A nanobody against cobyrinic acid a,c-diamide synthase

An aspartate on a helix offers its charged side chain to the binder at this site on cobyrinic acid a,c-diamide synthase from Gammaproteobacteria. An asparagine and a leucine share the helix, and neighbouring loops carry a mixture of charged and nonpolar residues. The binder is a nanobody of 120 residues, numbered sequentially along its chain, as is the target. The structures and outcomes described here are all predictions, with no measured affinity behind them.

Target sequence: MIIALASNKGGVGKTTLAINLAGRFAQTGSTVLIDADPQRSSSHWATLQDADALVRVEPLSDRSAVRQLCQQHSHVIFDCPPSIDHPDSRLAVSEAEVVLIPVLPSPLDLWATLAVSDTLAGDQVPIRIVLNQVESRTRLSKDAEEILDQLQLQAFNTRIHRRVAYRNAILDGLTVDQIGRPGREAASEIEALFHEIQS

Starting nanobody: DVQLVESGGGLVQPGGSLRLSCAASGDPSGIVSEGWYRQAPGKQRELVATIFRSGGTDYADSVKGRFTISRDNAKNTVYLQMNSLRPEDTAVYYCNAYKRYSKRGETDYWGQGTLVTVSS

Predicted structure:
């Protein structure tokens, strides 16, 4: 499966989500995470992994190299730059079978998603919103739910919550399903998203 | 191949403090996280506090601000400092170490438990 994580701003948890999804897909087939983010955060994470790591991380280089990786691996996940107009984002979207847009659950961030939808409207790839950094033990506000209903983009039912487990796993070169019981709730919502992506 | 021995449990009055210790022996390589769990009578075992390989910590909401987990690497010992104790903190407290072996091996190691009773 070829997946692009795209956004128009930083701080939405895109790289953390890319890493944890790549870890889950790697349990079902060979998986590569293509790091196209200028900050190189997923490449840095990869240097912290244990020697027998399941997730291979490669920089985005050119279209030929990207297509070769897509042929060699069962699953490819792009961690795009924080601008969908960036050439590397456009390349990732052109190869993707689905584009995931992580969005913070605030009204302002939800409204900003319309611009992303308009920019991608010319591409025929499915676009899905994933609400990320949702506060644990709270519900979305009525305003956020109403704005989400007004968006013509489809959102996943799975919510990704703000959890310390994501940060601590990343700092150890791990995914949330590799840290045992402290990561179990985080791993469960990644599992749910993993199944929703393929449904 | 890790053995965990808890100590420091006992009877304490409400508002009091107690420090639990968990000494690890054997091969600590591959430990990803260590933590404290508790089980009150008639309840399921619940996670109380975690310390990760990187030194990051996490706490159950019910103990945030009152409990502190820490690790002394020289002694291979994990501590739980419990302050402002309440009757609802009464439980058997278990030390845990989560160890990843290469790629696919994972094992939780548990201590035998130490009883903490908070009562007037």
């Amino acid at each position: 499966m070829i997946i692009a994580l795209a956004s128009n701003k930083g701080g939405v948890g895109k790289t953390t989500l890319a890493i944890n999804l790549a870890g889950r897909f790697a349990q079902t087939g060979s998986t590569v995470l293509i790091d196209a983010d200028p900050q190189r955060s997923s490449s840095h994470w990869a240097t912290l992994q244990d020697a027998d790591a399941l997730v291979r991380v490669e920089p985005l280089s050119d279209r030929s190299a990207v297509r070769q990786l897509c042929q060699q691996h069962s699953h490819v996940i792009f961690d795009c730059p924080p601008s969908i107009d960036h050439p590397d984002s456009r390349l990732a979207v052109s190869e993707a079978e689905v584009v995931l847009i992580p969005v913070l659950p605030s009204p302002l961030d939800l409204w900003a998603t319309l611009a992303v939808s308009d920019t991608l409207a010319g591409d025929q790839v499915p676009i899905r919103i994933v609400l990320n950094q949702v506060e644990s033990r709270t519900r979305l506000s009525k305003d956020a739910e109403e704005i989400l209903d007004q968006l013509q983009l489809q959102a996943f039912n799975t919510r990704i919550h703000r959890r310390v487990a994501y940060r601590n796993a990343i700092l150890d070169g791990l995914t949330v399903d590799q840290i045992g019981r402290p990561g179990r709730e985080a791993a469960s919502e990644i599992e749910a998203l993993f199944h929703e992506i393929q449904s | 191949d890790v053995q965990l021995v808890e100590s420091g449990g006992g009877l304490v009055q409400p508002g009091g403090s107690l420090r639990l210790s968990c000494a690890a022996s054997g091969d600590p390589s591959g430990i990803v996280s260590e933590g404290w769990y508790r089980q009150a009578p008639g309840k399921q075992r619940e996670l109380v506090a975690t310390i990760f390989r990187s030194g990051g910590t996490d706490y159950a909401d019910s103990v945030k601000g009152r409990f502190t987990i820490s690790r002394d690497n020289a002694k291979n010992t994990v501590y739980l400092q419990m302050n402002s104790l309440r009757p609802e903190d009464t439980a058997v407290y278990y030390c845990n170490a989560y160890k990843r072996y290469s790629k696919r091996g994972e094992t939780d190691y548990w201590g035998q438990g130490t009883l903490v009773t908070v009562s007037s």

In the starting model, the binder's CDR2 meets that aspartate, Asp172, and the nearby Asn168. CDR1 lies against the target's Leu174 and Ile179, the framework covers its Arg181 and Pro182, and CDR3 reaches its Asp50 and the stretch from Gln178 to Arg181. Each variant is made from, and compared with, the best design so far.

Glutamate in place of Ser33, tryptophan in place of Phe52 and glutamine in place of Lys103 together likely disfavor complex formation strongly. Ser33 hydrogen-bonds to the backbone of the target's Ile179, Phe52 rests against its Asn168, Ile179 and Pro182, and Lys103 only grazes its Asp52. The larger residues at 33 and 52 may crowd the interface, but the variant has no reliable pose in which to check this.

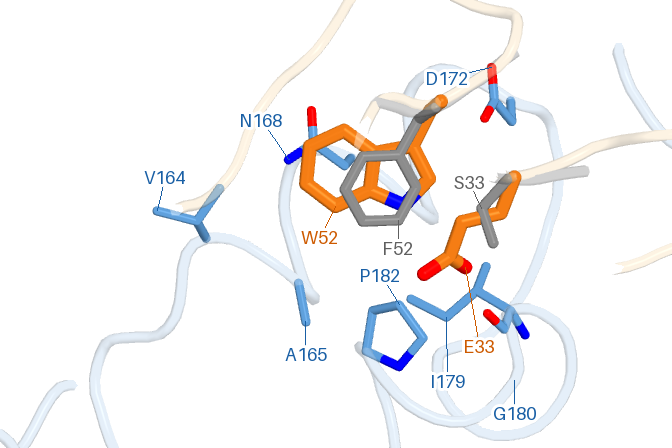
Tryptophan at 52 and glutamate at 33, overlaid on the earlier pose near the target's Asn168, Ile179 and Pro182, with old side chains gray, new ones orange and target residues blue. The close-ups each come from a single predicted structure, whose polar contacts are dashed; the text goes by what most predictions agree on, which may be fewer bonds.

Glutamate in place of Arg53, with proline in place of Asp58, is predicted to make the nanobody bind much worse. Arg53 hydrogen-bonds with the target's Asp172, and Asp58 lies against its Val164. The variant cannot be placed with confidence. A negative charge beside Asp172 and a proline that distorts the binder's strand are both plausible causes.

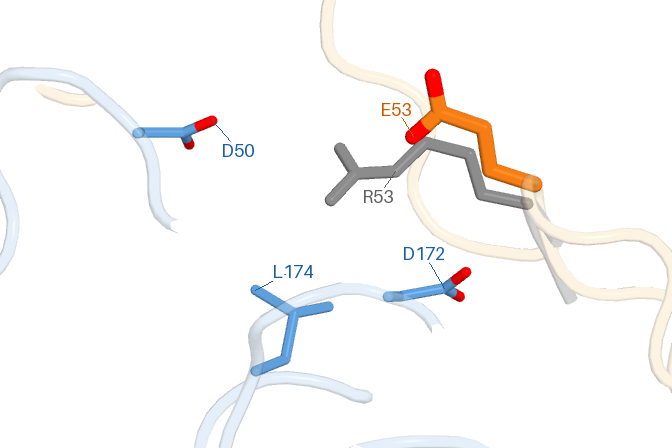
Glutamate in place of Arg53, near the target's Asp50, Asp172 and Leu174.

When asparagine is introduced in place of Ser54, the modelled complex is tighter. Serine bonds only to the target's Asp172. Asparagine keeps those bonds, adds hydrogen bonds to the side chain and backbone of Asn168, and packs against Leu171 and Asp172. Its longer side chain, both donor and acceptor, appears to span a helical turn that serine cannot. Although the binder's Asp61 loses a salt bridge to the target's Arg137, this becomes the best design so far.

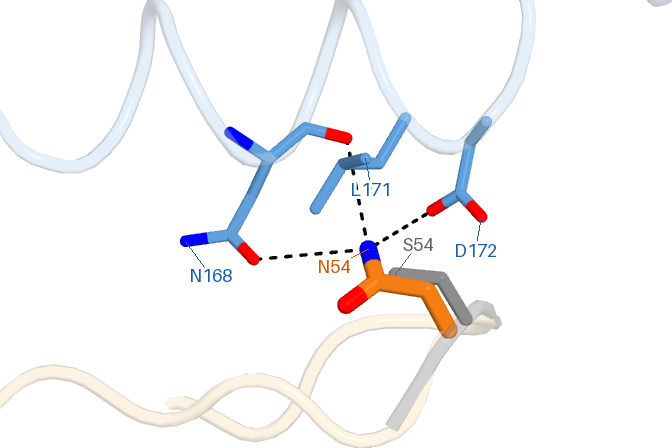
Asparagine in place of Ser54, beside the target's Asn168, Leu171 and Asp172.

Isoleucine in place of Ser33, histidine in place of Phe52 and serine in place of Gly56 likely work strongly against complex formation. The nanobody adopts a different pose. Position 33 loses its bond to the target's Ile179, histidine meets Asn168 and Leu171 but leaves Pro182, and Ser56 brushes Leu171 where glycine brushed Asn168. No single substitution can be blamed.

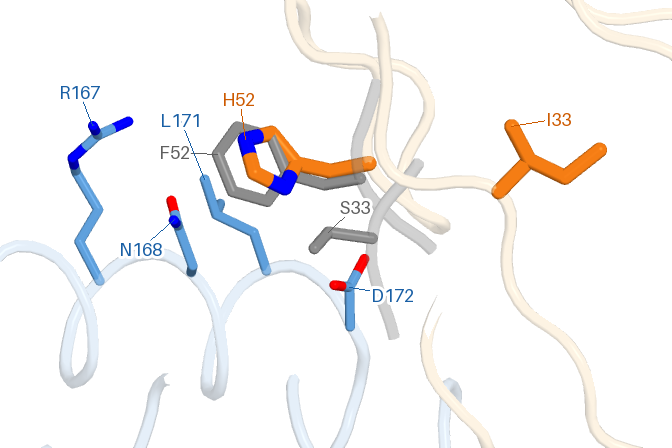
Histidine at 52 and isoleucine at 33, with the old binder overlaid on the new pose, and the target's Arg167, Asn168, Leu171 and Asp172.

Tyrosine in place of Arg104 is expected to make the nanobody bind about as before. Neither side chain at this CDR3 position holds a steady contact with the target, which may explain the indifference. Arginine stays.

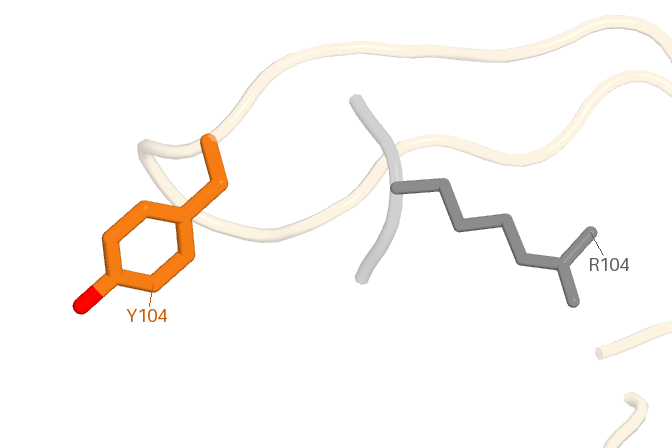
Tyrosine in place of Arg104, with no target residue close enough to draw.

With aspartate in place of Ser33, asparagine in place of Arg53 and threonine in place of Gly56, the predicted complex is far weaker. The original residues respectively bond to the target's Ile179 backbone, engage Asp172 and skim Asn168, whereas the variant finds no dependable pose. Removing a positive charge and adding a negative one may suit this aspartate-bearing surface poorly.

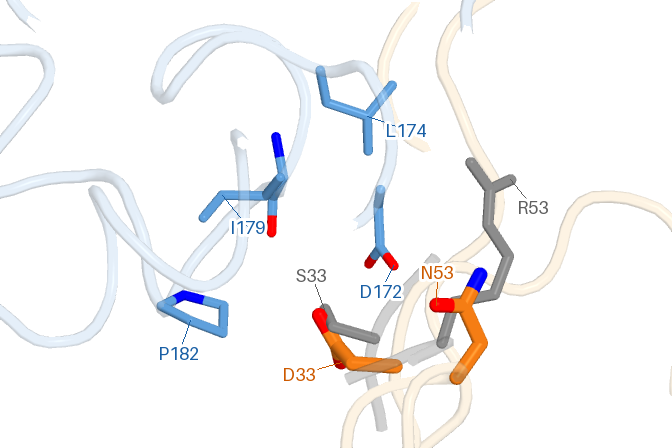
Asparagine at 53 and aspartate at 33, near the target's Asp172, Leu174 and Ile179.

Glutamate in place of Phe52, isoleucine in place of Asp58 and aspartate in place of Tyr98 likely impair complex formation severely. Phe52 covers the target's Asn168 and Pro182, Asp58 its Val164, and Tyr98 its Ile179 and Gly180. No convincing pose emerges, perhaps because two rings on largely nonpolar surface give way to carboxylates, which are costly to bury.

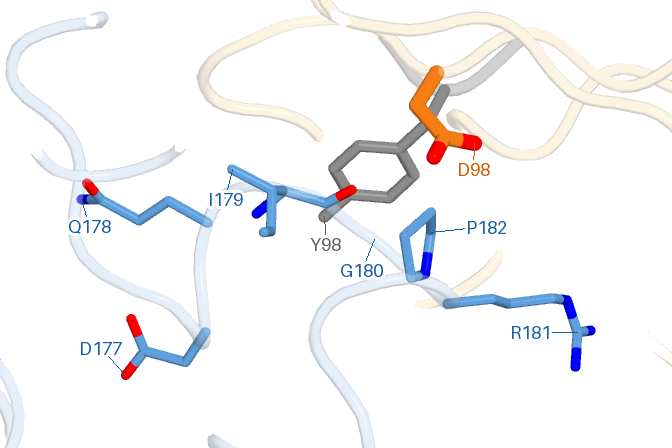
Aspartate in place of Tyr98, overlaid on the earlier pose by the target's Ile179, Gly180 and Arg181.

Proline in place of Phe52, on its own, makes the nanobody a much poorer binder in the prediction. The ring that lay against the target's Asn168 and Pro182 is gone, and the model cannot settle on a placement. Position 52 therefore matters in itself, although proline could act by bending the CDR2 backbone as well as by removing packing.

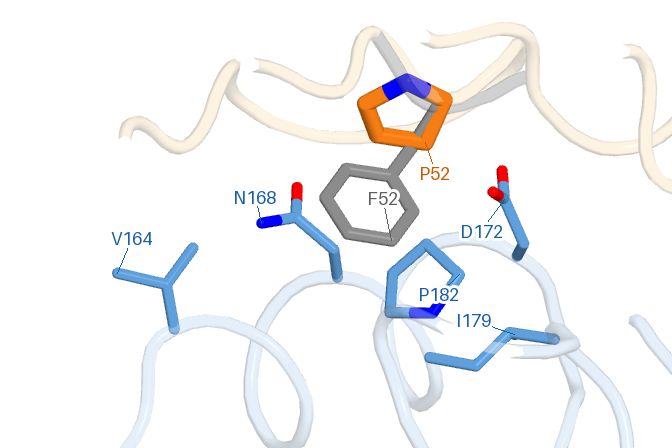
Proline in place of Phe52, overlaid on the earlier pose near the target's Asn168, Ile179 and Pro182.

When tyrosine is introduced in place of Glu106, the computed complex is about as tight as before. Glutamate has no lasting contact, while tyrosine packs against the target's Gln178, and the binder's Lys103 settles onto the target's Asp52. These gains may be offset as the binder's Arg100 and Trp110 lose their packing on Gln178 and Arg181, respectively. The substitution is not kept.

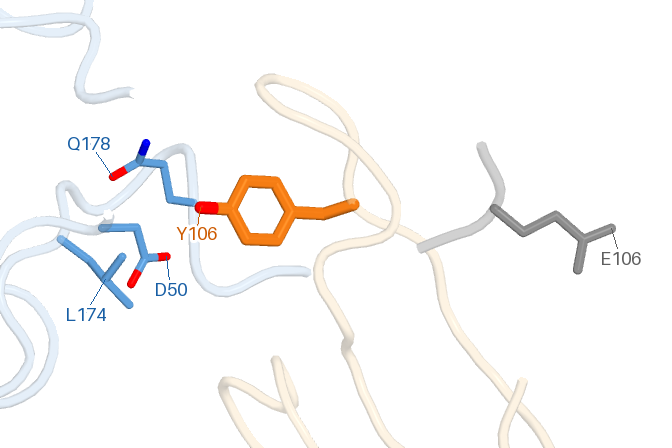
Tyrosine in place of Glu106, near the target's Asp50, Leu174 and Gln178.

Isoleucine in place of Thr50, with leucine in place of both Arg53 and Tyr98, likely disfavors complex formation heavily. The original side chains meet the target's Pro182, Asp172 and Ile179, respectively, and the variant has no trustworthy pose. Leucine offers neither arginine's hydrogen bonding nor tyrosine's flat face, so either loss could contribute.

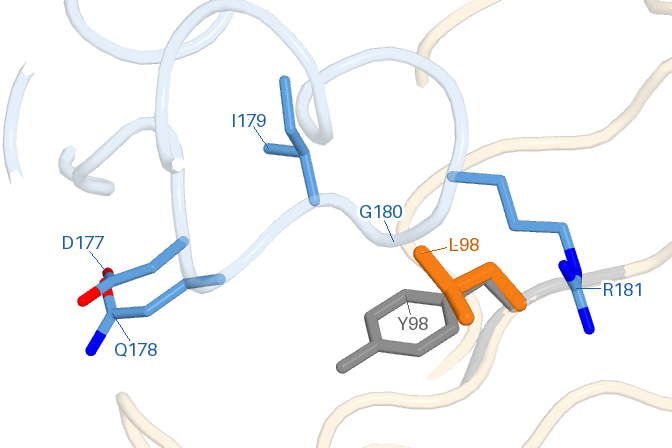
Leucine in place of Tyr98, overlaid on the earlier pose beside the target's Gln178, Ile179 and Gly180.

Threonine in place of Phe52 and asparagine in place of Arg53 are predicted to make the nanobody bind far worse. Threonine keeps contact with the target's Asn168 and bonds to Asp172 but leaves Pro182, while Asn53 scarcely reaches Asp172. The binder's Thr57 gains backbone bonds to the target's Arg167 and Asn168, yet its Val32 and Leu47 lift off Leu174 and Pro182. The new hydrogen bonds apparently do not repay the lost packing.

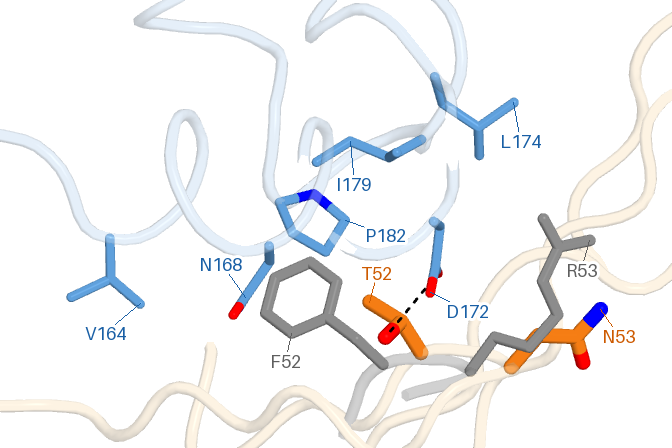
Threonine at 52 and asparagine at 53, near the target's Asn168, Asp172 and Pro182.

With arginine in place of Gly105, the modelled complex is essentially no different in strength. Neither residue engages the target steadily, so the added charge seems to have no partner. Glycine remains.

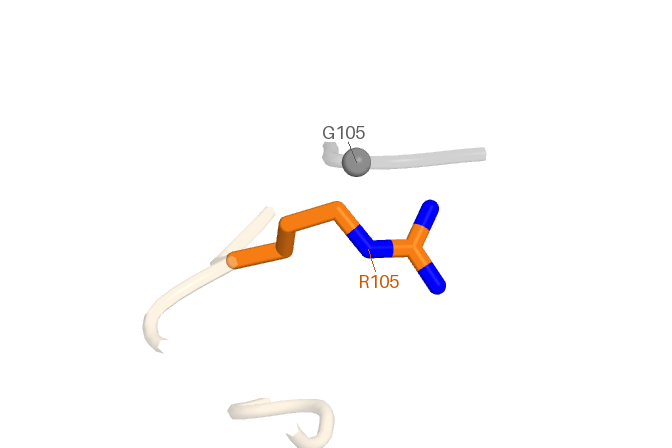
Arginine in place of Gly105, with no target residue within drawing range.

Tyrosine in place of Gly56 likely disfavors complex formation strongly. Glycine sits just at the edge of the target's Asn168, and the variant yields no reliable pose. There may be little room here for a side chain, or the CDR2 turn may need glycine's flexibility. Either reading fits the earlier variants carrying serine or threonine.

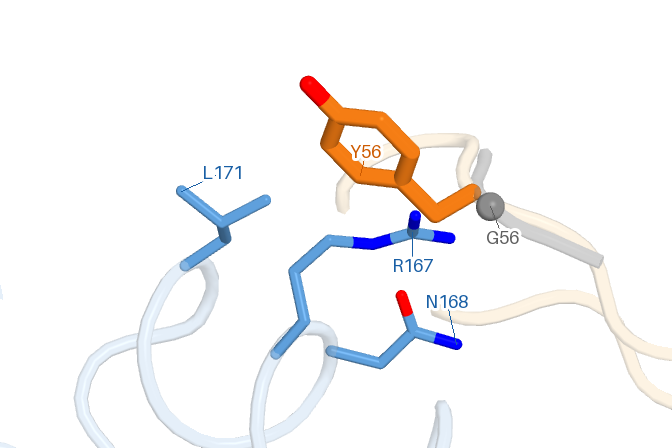
Tyrosine in place of Gly56, near the target's Arg167, Asn168 and Leu171.

Tyrosine in place of both Arg104 and Glu106 is expected to make the nanobody bind better. Where neither original residue has a steady contact, Tyr104 lies against the target's Leu54, and Tyr106 packs against and hydrogen-bonds to Gln178. The binder's Arg100 and Lys103 gain contacts with the target's Ala51 and Asp52. Lost are Ser33's bond to Ile179, Arg100's packing on Gln178 and Asp108's salt bridge to Arg181. Each tyrosine alone makes little difference, so the pair may seat CDR3 cooperatively. Both are carried forward.

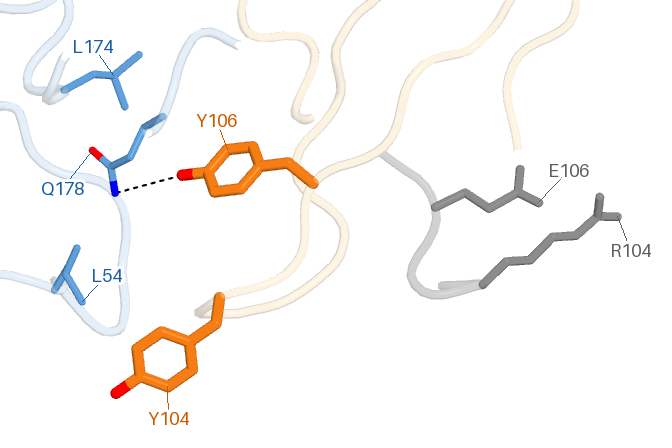
Tyrosines at 104 and 106, with the target's Leu54, Leu174 and Gln178.

When valine is introduced in place of Thr50, histidine in place of Asn54 and arginine in place of Gly105, the predicted complex is tighter. Valine covers the target's Pro182 as threonine did, with a wholly nonpolar side chain. Histidine gives up the bond to the Asn168 backbone but still bonds to Asn168 and Asp172, and packs against both and Leu171. Arg105 finds no steady partner. Elsewhere, the binder's Thr57 bonds to Asn168 and its Asp108 regains Arg181, while Arg53 loses its packing on Asp172. The contacts point to positions 50 and 54 without isolating either, and all three substitutions enter the best design so far.

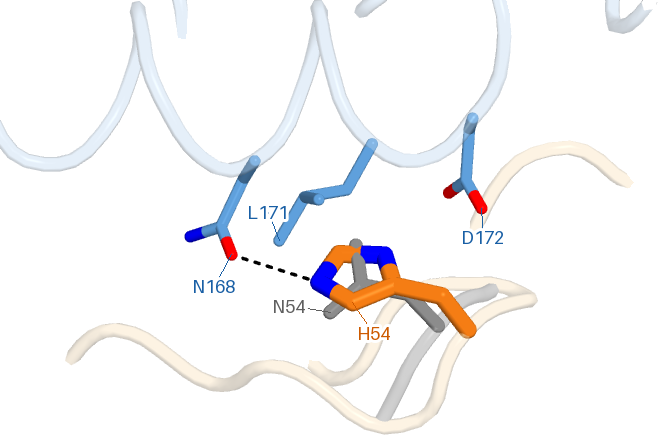
Histidine in place of Asn54, against the target's Asn168, Leu171 and Asp172.

Threonine in place of Val50, serine in place of His54 and arginine in place of Lys103 likely hinder complex formation greatly. Threonine still meets the target's Pro182, but serine touches only Leu171, with no bonds to Asn168 or Asp172. Arg103 keeps lysine's packing but trades a salt bridge with the target's Asp52 for a bond to its Ala53 backbone. The binder's Arg53, Thr57 and Arg100 also lose polar contacts. Serine's short reach is a plausible cause, though it is not tested alone here.

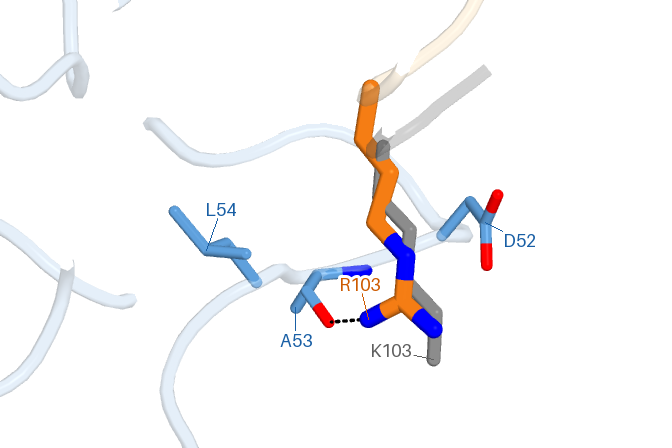
Arginine in place of Lys103, beside the target's Asp52, Ala53 and Leu54.

The best design overall carries Val50, His54, Tyr104, Arg105 and Tyr106. It is predicted to bind far better than the starting nanobody, and its interface is modelled with confidence.

Final nanobody: DVQLVESGGGLVQPGGSLRLSCAASGDPSGIVSEGWYRQAPGKQRELVAVIFRHGGTDYADSVKGRFTISRDNAKNTVYLQMNSLRPEDTAVYYCNAYKRYSKYRYTDYWGQGTLVTVSS

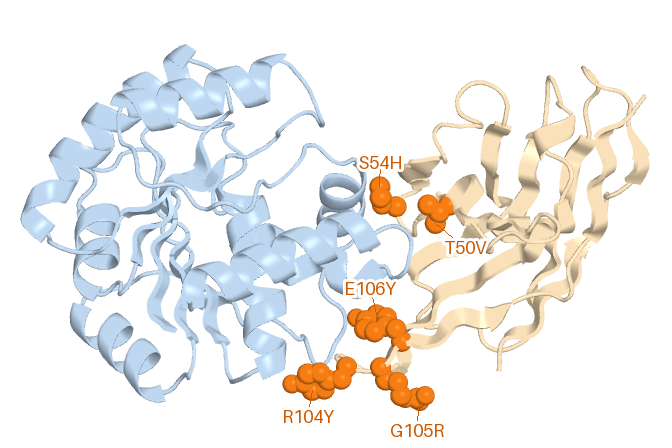
The final complex, with the target pale blue, the binder pale orange and the side chains that differ from the start as orange spheres.

The predictions favor a binder that grips the target's Asn168, Leu171 and Asp172 from position 54, using a polar side chain with the reach of asparagine or histidine. They favor nonpolar cover for the target's Leu174, Ile179 and Pro182, supplied by the binder's Val32, Leu47, Val50, Phe52 and Tyr98. In the final model, the target's Asp50 and Asp52 pair with the binder's Arg53, Arg100 and Lys103, and its Arg181 pairs with Asp108. Tyrosines at 104 and 106 help as a pair, reaching the target's Leu54 and Gln178, while position 105 accepts glycine or arginine.

The substitutions most clearly disfavored are proline at 52 and tyrosine at 56. Every other variant that replaces the binder's Ser33, Phe52, Arg53, Gly56, Asp58 or Tyr98 is also predicted to bind much worse, but these carry several substitutions at once, so they argue for caution without showing that each residue is essential.